The target is large ribosomal subunit protein bL33m, from Opisthokonta.

Target sequence: MFLTTVNLAAKAKSKYILVQLVSAAGTGYTANRVRLRLAEKLVMLKHDPIVNKHVLFHEKKKIRSV

Starting antibody Fv, numbered sequentially along each chain: VH: EVKLLESGGGLVQPGGSLKLSCAASGFILEAYSMNWVRQAPGKGLEWIGEIKPDGSKINYTPSLKDKFIISRDNAKNTLYLQMIKVRSEDTALYYCVREKLYGLFSESWGQGTLVTVSA VL: QAVVTQESALTTSPGETVTLTCRSSTGAITDASSANWVQEKPDHLFTGLIGGTSYRFPGVPARFSGSLIGDKAALTITGAQTEDEAIYFCALVSDNTLVFGGGTKLTVL

Structure prediction before any mutation:
Amino acid sequence: MFLTTVNLAAKAKSKYILVQLVSAAGTGYTANRVRLRLAEKLVMLKHDPIVNKHVLFHEKKKIRSV
Amino acid sequence: EVKLLESGGGLVQPGGSLKLSCAASGFILEAYSMNWVRQAPGKGLEWIGEIKPDGSKINYTPSLKDKFIISRDNAKNTLYLQMIKVRSEDTALYYCVREKLYGLFSESWGQGTLVTVSA
Amino acid sequence: QAVVTQESALTTSPGETVTLTCRSSTGAITDASSANWVQEKPDHLFTGLIGGTSYRFPGVPARFSGSLIGDKAALTITGAQTEDEAIYFCALVSDNTLVFGGGTKLTVL
């Protein structure tokens, strides 16, 4: 008789999420980044190709769990 | 509330070693690059190095890279600085500093821990 | 490695606007650079003010702003307060390392 182990653990929430960052230059340009779900919202210095400058990008919304 | 608390400073003889700790609270250490900075008495600030969130890369001031080892234990929310074969010029206040992501250095500072190297 | 230069000392008065500058020996500080500003108050109390050239950290008074002026990074205090008397360090990223300037002592009389 073969004994199989049944995994009864509840499915854990994903450790990471994909978020949308939006250019502070007001161009509408966006970029996506993965961050820890429990981390603070992202702010980063990133190139915006529409104005051809490095500007601040601010996290606007969660796209999905990863 | 973000808090950083350095410890492990004290009196050490030249040639000795010492391991400093930085206890983080109010945030998840694993999400951030962390830095060590020092200030010798009457001097300005000197950046020692940076360790990436997962510990995968460590950058040091070139002249200091053989004197220090930065490490982190994300499970314990703690950052470390190992000092090797200390000399009198290593006498300073040592600070851990949280780097906001991607080019946003120096957001939150600890209170510092004093290391005194004296014969 | 870059040498980062700041004014040694500046004097201002309460209510005045004062601008501190930061220059790199390796060339102009551009939008691609990350200039960072740190305040030191008595008893070695360090507070981050500005990161990424212009991002004011949460809790930093709105009178502090960061920018580029010509080839330099700048910290502007609009309407200086007596409690703004401090030493201000800029820090620049170069080749995966960070270099501090010598600091500017700001006196508010």

All structures and effects described here are computed predictions, plausible but untested by experiment.

The first variant is VH K100S, and its predicted affinity falls far below that of the starting design, our initial template. VH Lys100, in CDR-H3, forms a salt bridge with target Glu40. Serine is too short and lacks the charge to replace it, and the variant has no reliable placement on the target, which suggests that this pairing anchors the complex.

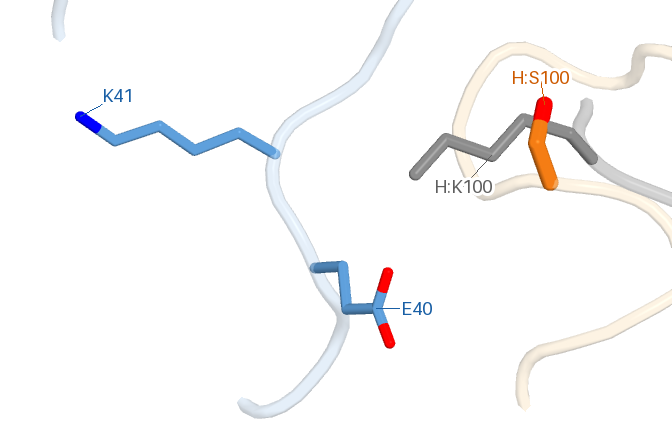
VH K100S laid onto the template's pose near target Glu40 and Lys41, with the old side chain gray, the new one orange and target residues blue. The close-ups each come from a single predicted structure, whose polar contacts are dashed; the discussion ignores those that don't recur across predictions.

Introduced into the binder, VH L101G gives a greatly improved predicted affinity. The CDR-H3 leucine rests against target Leu42, whereas glycine only grazes Val43 and Met44. Its neighbors gain: VH Lys100 now reaches target Val43, and VH Tyr102 meets Leu45. VH Tyr32 also moves its hydrogen bond from the side chain of target Glu40 to the backbone. Removing bulk probably lets the loop settle against the target strand. This variant becomes the template.

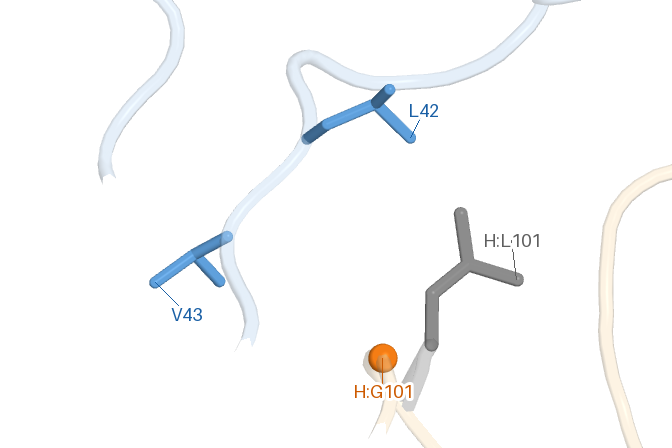
VH L101G with target Leu42 and Val43.

Next come VH I28V, VH G103P and VL V93E, and their predicted consequence for complex formation is a loss. In CDR-H1, valine gives up isoleucine's contact with target Leu38 and only brushes Leu36. The CDR-H3 proline loses glycine's faint touch on target Leu45, and VL position 93 makes no lasting contact either way. The pose moves, and despite a new backbone hydrogen bond from VH Gly101 to target Leu45, VH Arg98 loses its salt bridge to Glu40. That may be the cost, but we cannot assign it to one mutation.

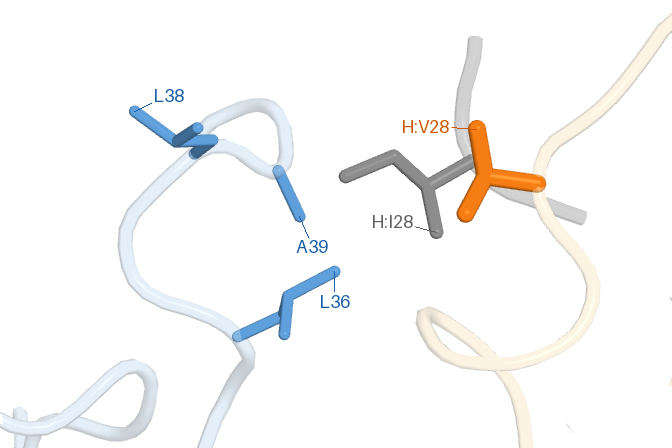
VH I28V with target Leu36, Leu38 and Ala39.

With VH A31G, VH E107D and VL S33H in place, the target is predicted to be engaged about as well as by the template. Glycine, like alanine, skims target Leu36 and Ala39. Aspartate keeps a negative charge near target Glu40, and VL position 33 stays out of steady contact. Small gains in CDR-H1 seem to balance small losses there and elsewhere, and the template is unchanged.

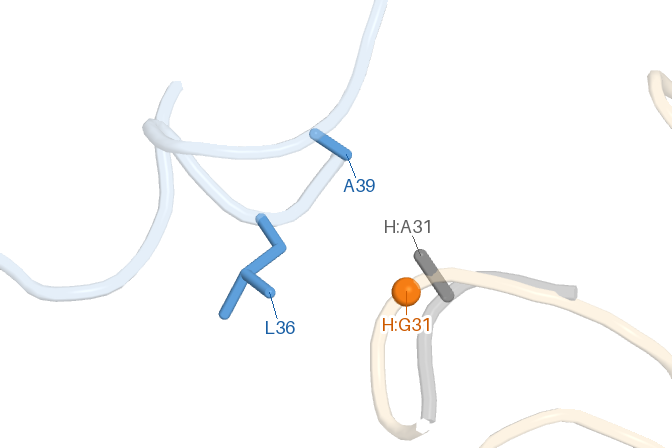
VH A31G with target Leu36 and Ala39.

Engineered into the template, VL S34N greatly loosens predicted binding. The CDR-L1 serine hardly reaches target Leu45, while asparagine presses against it. Meanwhile, VH Tyr102 loses both its packing and its backbone hydrogen bond with Leu45. The larger residue appears to displace CDR-H3, so a new contact can cost more than it brings.

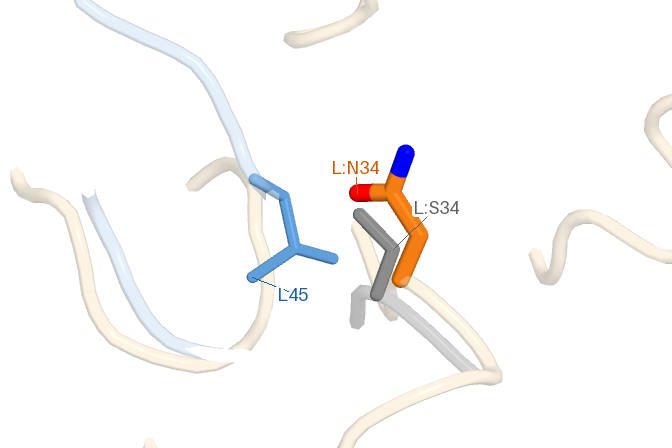
VL S34N with target Leu45.

For VH I28F, predicted affinity is retained. Isoleucine contacts target Leu38, and phenylalanine spans Leu36 as well, while VH Tyr32 loses its hydrogen bond to the Glu40 backbone. This leucine patch seems to accept a larger hydrophobic group without rewarding it. The template keeps isoleucine.

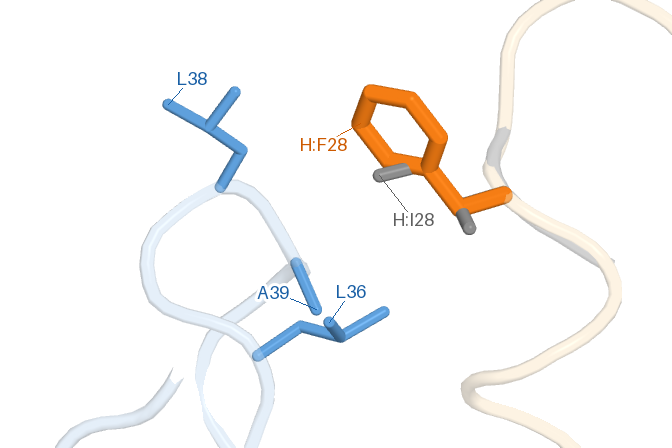
VH I28F with target Leu36, Leu38 and Ala39.

Introduced together, VH K100S, VH L104Y and VL Y55M severely compromise predicted affinity. In the template, VH Lys100 pairs with target Glu40, VH Leu104 lies against Val43, and VL Tyr55 in CDR-L2 covers Val43, Leu56 and His58. The variant yields no dependable pose from which to read new contacts. K100S was very damaging alone, so we learn little about its companions.

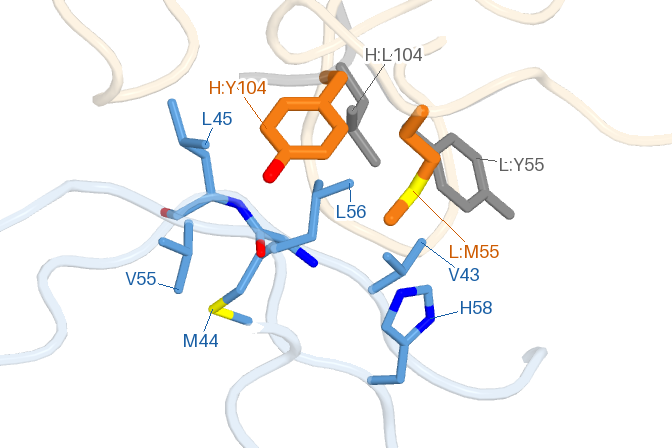
VH L104Y and VL Y55M laid onto the template's pose, with target Val43, Met44, Leu45, Val55, Leu56 and His58.

Now take VH Y102L, VH L104I and VL D31H, whose predicted effect is a large loss. Leucine at VH 102 drops the packing and backbone hydrogen bond with target Leu45 and just grazes Met44, although isoleucine at VH 104 keeps Val43 and adds Met44. In CDR-L1, VL Asp31 lies against target Lys53 and hydrogen bonds to the side chain and backbone of His54. Histidine there manages only glancing contact with Leu45 and His54. Lost hydrogen bonds are a plausible cause, but the mutations are not separated.

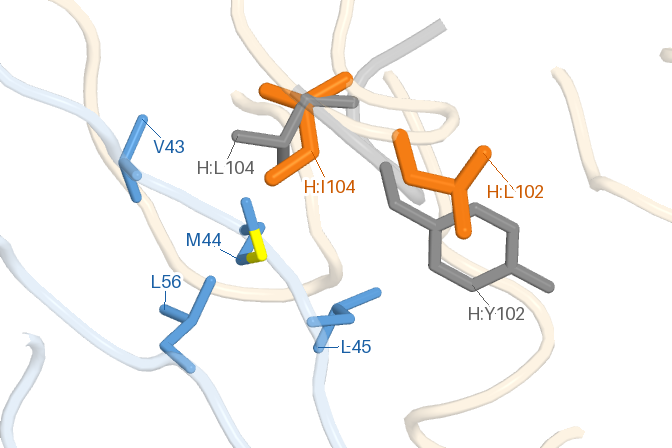
VH L104I and VH Y102L with target Val43, Met44, Leu45 and Leu56.

With VH R98M in place, the modelled antibody engages the target far worse than the template does. Arginine, at the base of CDR-H3, forms a salt bridge with target Glu40, which neutral methionine scarcely contacts. VH Lys100 is still present, so Glu40 appears to need both positive partners.

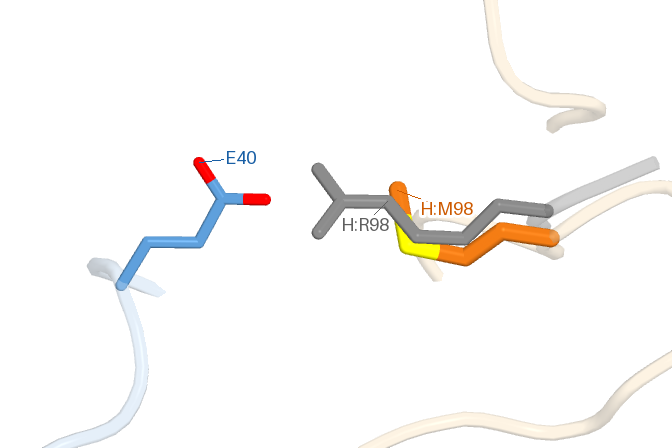
VH R98M with target Glu40.

Engineered into the template, VH K100L, VH G101L and VL G52M sharply weaken predicted binding, and no trustworthy pose emerges. Leucine at VH 100 cannot form the salt bridge with target Glu40, and leucine at VH 101 reverses the earlier gain. Methionine adds bulk where VL Gly52 sits lightly beside target Leu45, but its own effect is hidden by the others.

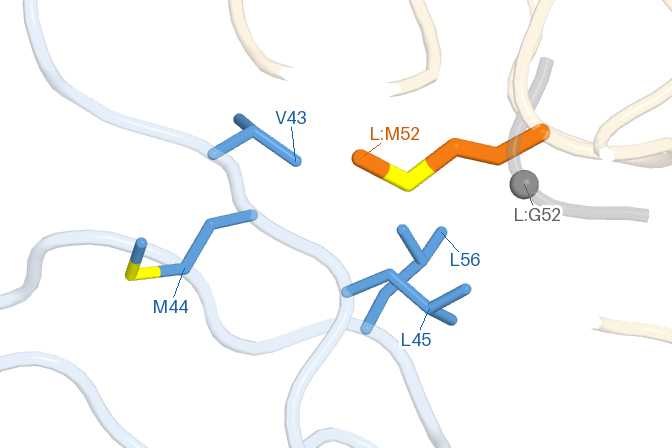
VL G52M with target Val43, Met44, Leu45 and Leu56.

For VH G101D, VH L104F and VL Y55S, predicted affinity is greatly diminished. The position of this variant on the target is also uncertain, so we reason from the template. Aspartate brings a charge next to hydrophobic target Val43 and Met44, phenylalanine enlarges a side chain already touching Val43, and serine removes the ring covering Val43, Leu56 and His58. Any of these could contribute.

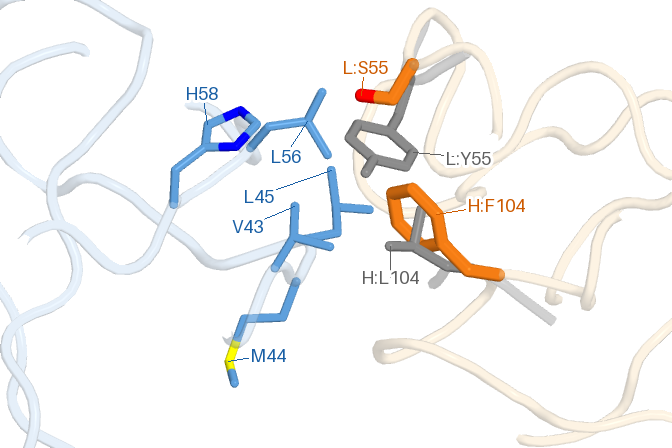
VL Y55S and VH L104F laid onto the template's pose, with target Val43, Met44, Leu45, Leu56 and His58.

Introduced into the binder, VH G103P, VL S33H and VL A35V improve predicted affinity. Proline keeps glycine's light touch on target Leu45, histidine newly brushes the same residue, and VL position 35 remains without steady contact. Around them, VH Lys100 gains a hydrogen bond to the backbone of target Lys41 and VH Tyr32 gains one to Glu40, while CDR-H3 gives up some packing on Val43 and Leu45. The benefit may come indirectly from loop shape. G103P and S33H each appeared earlier in combinations that did not help, and no single mutation can take the credit. All three enter the template.

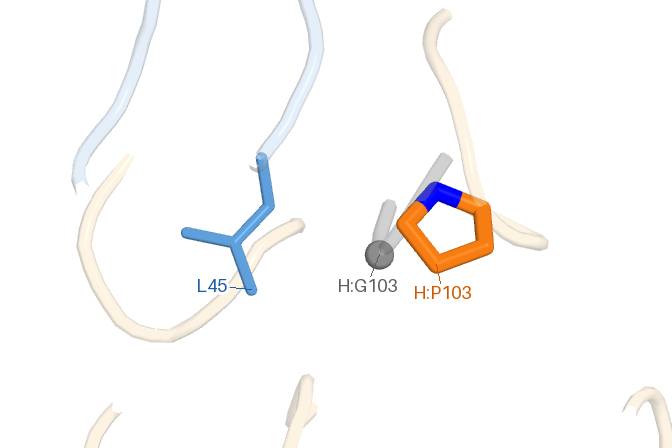
VH G103P with target Leu45.

VH A31G now returns alone, and its predicted consequence is a gain. Alanine here contacts target Ala39, while glycine only skims Leu36 and Ala39. VH Tyr32 turns from target Glu40 to Ala39, VH Ile28 reaches Leu36, and VH Glu30 hydrogen bonds to Tyr16. Losing the methyl group may let CDR-H1 fit more closely. Similar contacts appeared in the earlier, neutral combination, so the benefit may depend on the surrounding sequence. Glycine is carried forward.

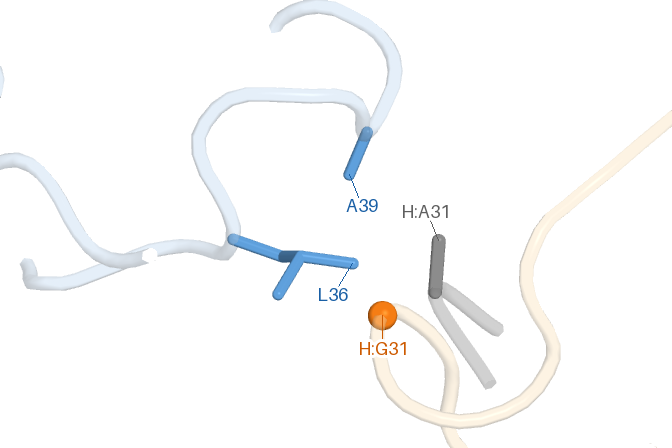
VH A31G with target Leu36 and Ala39.

With VL Y55S alone in place, predicted engagement is far worse than the template's. Tyrosine lies across target Val43, Leu56 and His58, whereas serine makes only faint contact with His54, Val55 and Leu56. The antibody shifts, and CDR-H3 loses hydrogen bonds to the backbone of target Lys41 and Val43. The broad ring apparently helps to seat both chains.

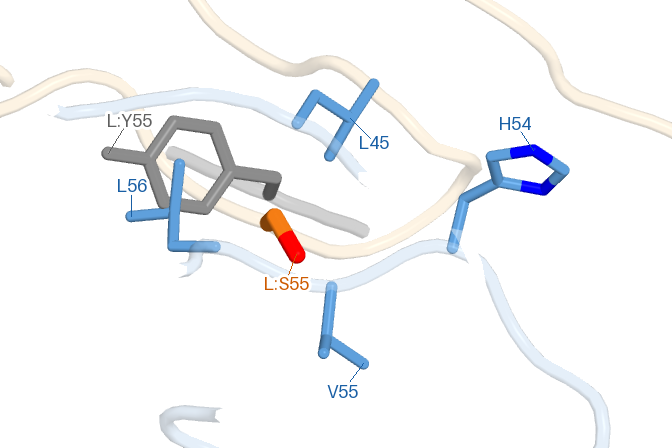
VL Y55S with the template laid onto the new pose, showing target Leu45, His54, Val55 and Leu56.

Engineered into the template, VL A32V preserves predicted binding. Both alanine and valine rest against target His54, although neighboring VL Asp31 loses its hydrogen bond to that side chain. The extra bulk seems tolerated without net benefit, and alanine stays.

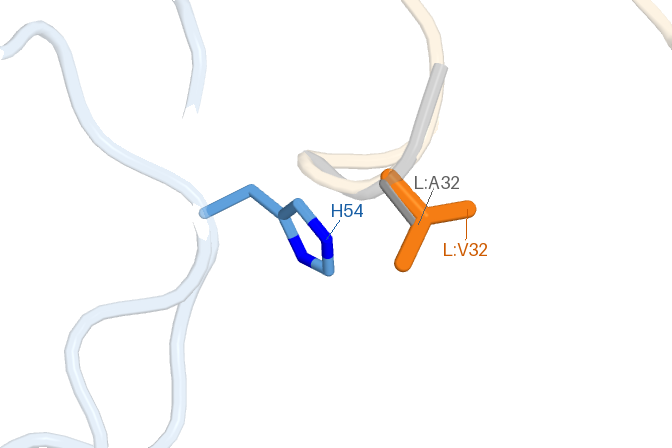
VL A32V with target His54.

For VH E30Q, predicted affinity is about the same. Glutamine keeps the hydrogen bond to target Tyr16 but gives up the salt bridge with Lys15. Unlike the pairings at target Glu40, this one appears dispensable, perhaps because water competes for it. The template retains glutamate.

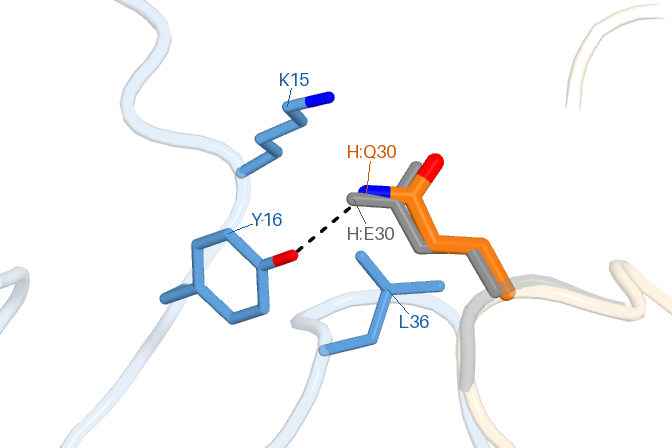
VH E30Q with target Lys15, Tyr16 and Leu36.

Introduced into the binder, VH Y102M conserves predicted affinity and is not adopted. Methionine, like tyrosine, lies against target Met44 and keeps the backbone hydrogen bonds to Val43 and Leu45, while VH Phe105 gains contact with Leu45. The main chain seems to matter more here than the ring. Still, those bonds were absent from the variant containing Y102L, so we cannot assume that any hydrophobic residue will serve.

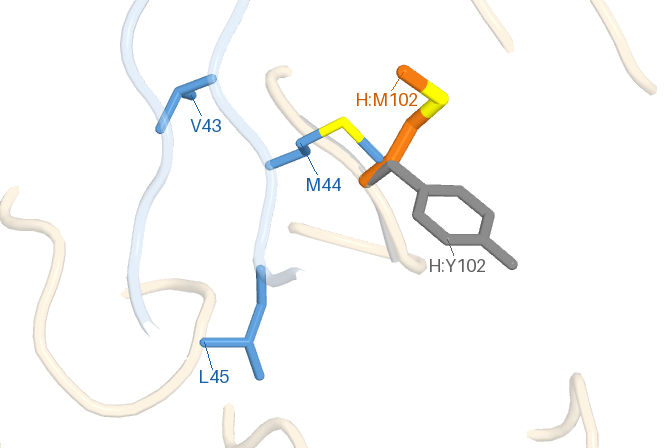
VH Y102M with target Val43, Met44 and Leu45.

Consider VH G31Q, whose predicted consequence is a large loss. Where glycine hardly meets the target, glutamine contacts Arg35 and Ala39 and hydrogen bonds to the Leu36 backbone. However, VH Tyr32 loses target Ala39, and CDR-H3 loses its hydrogen bonds to the backbone of Lys41 and Val43. The long side chain probably props the antibody away from better contacts, consistent with glycine and alanine both faring better here.

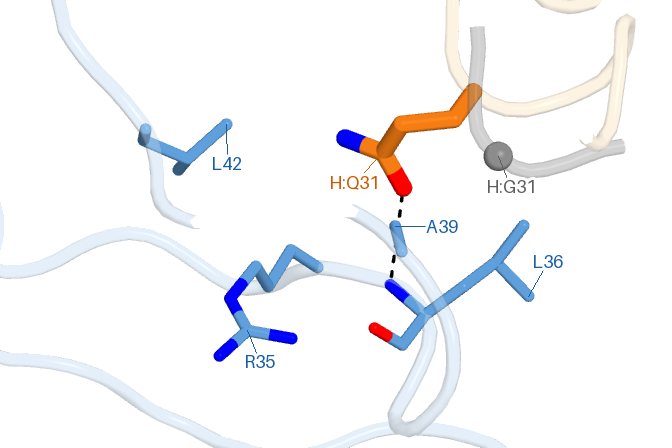
VH G31Q with target Arg35, Leu36, Ala39 and Leu42.

The best design overall carries VH A31G, L101G and G103P with VL S33H and A35V. It has a confidently modelled interface and is predicted to bind far better than the starting antibody.

Final sequence: VH: EVKLLESGGGLVQPGGSLKLSCAASGFILEGYSMNWVRQAPGKGLEWIGEIKPDGSKINYTPSLKDKFIISRDNAKNTLYLQMIKVRSEDTALYYCVREKGYPLFSESWGQGTLVTVSA VL: QAVVTQESALTTSPGETVTLTCRSSTGAITDAHSVNWVQEKPDHLFTGLIGGTSYRFPGVPARFSGSLIGDKAALTITGAQTEDEAIYFCALVSDNTLVFGGGTKLTVL

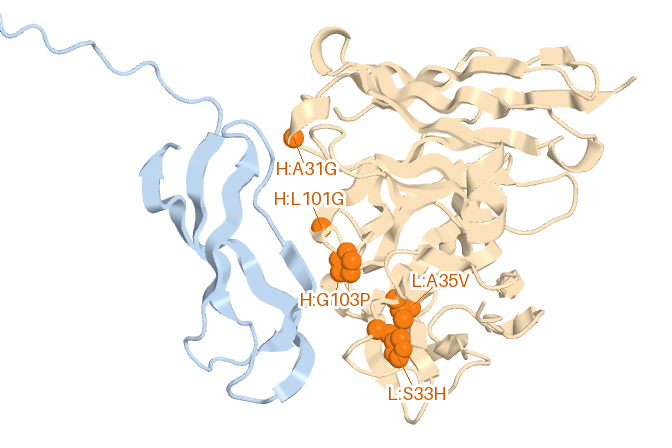
The whole final complex, with the target pale blue, the binder pale orange and side chains that differ from the start as orange spheres.

What does this target want from a binder? The predictions favor positive side chains at both VH 98 and VH 100 to pair with target Glu40. They favor a CDR-H3 that runs along target Val43 to Leu45, bonding backbone to backbone through VH 102, where tyrosine or methionine serves. They also favor a broad side chain such as tyrosine at VL 55, over target Val43, Leu56 and His58. VH Phe105 adds hydrophobic contact and VL Asp31 hydrogen bonds to target His54, though neither is tested alone.

Room matters too. The predictions favor glycine at VH 31 and VH 101 and serine over asparagine at VL 34, and they accept modest changes at VH 28, VH 30 and VL 32. They argue against neutralizing the partners of target Glu40, trimming VL Tyr55 to serine, or adding side chains that win local contacts at the expense of the hydrogen bonds between CDR-H3 and the target backbone.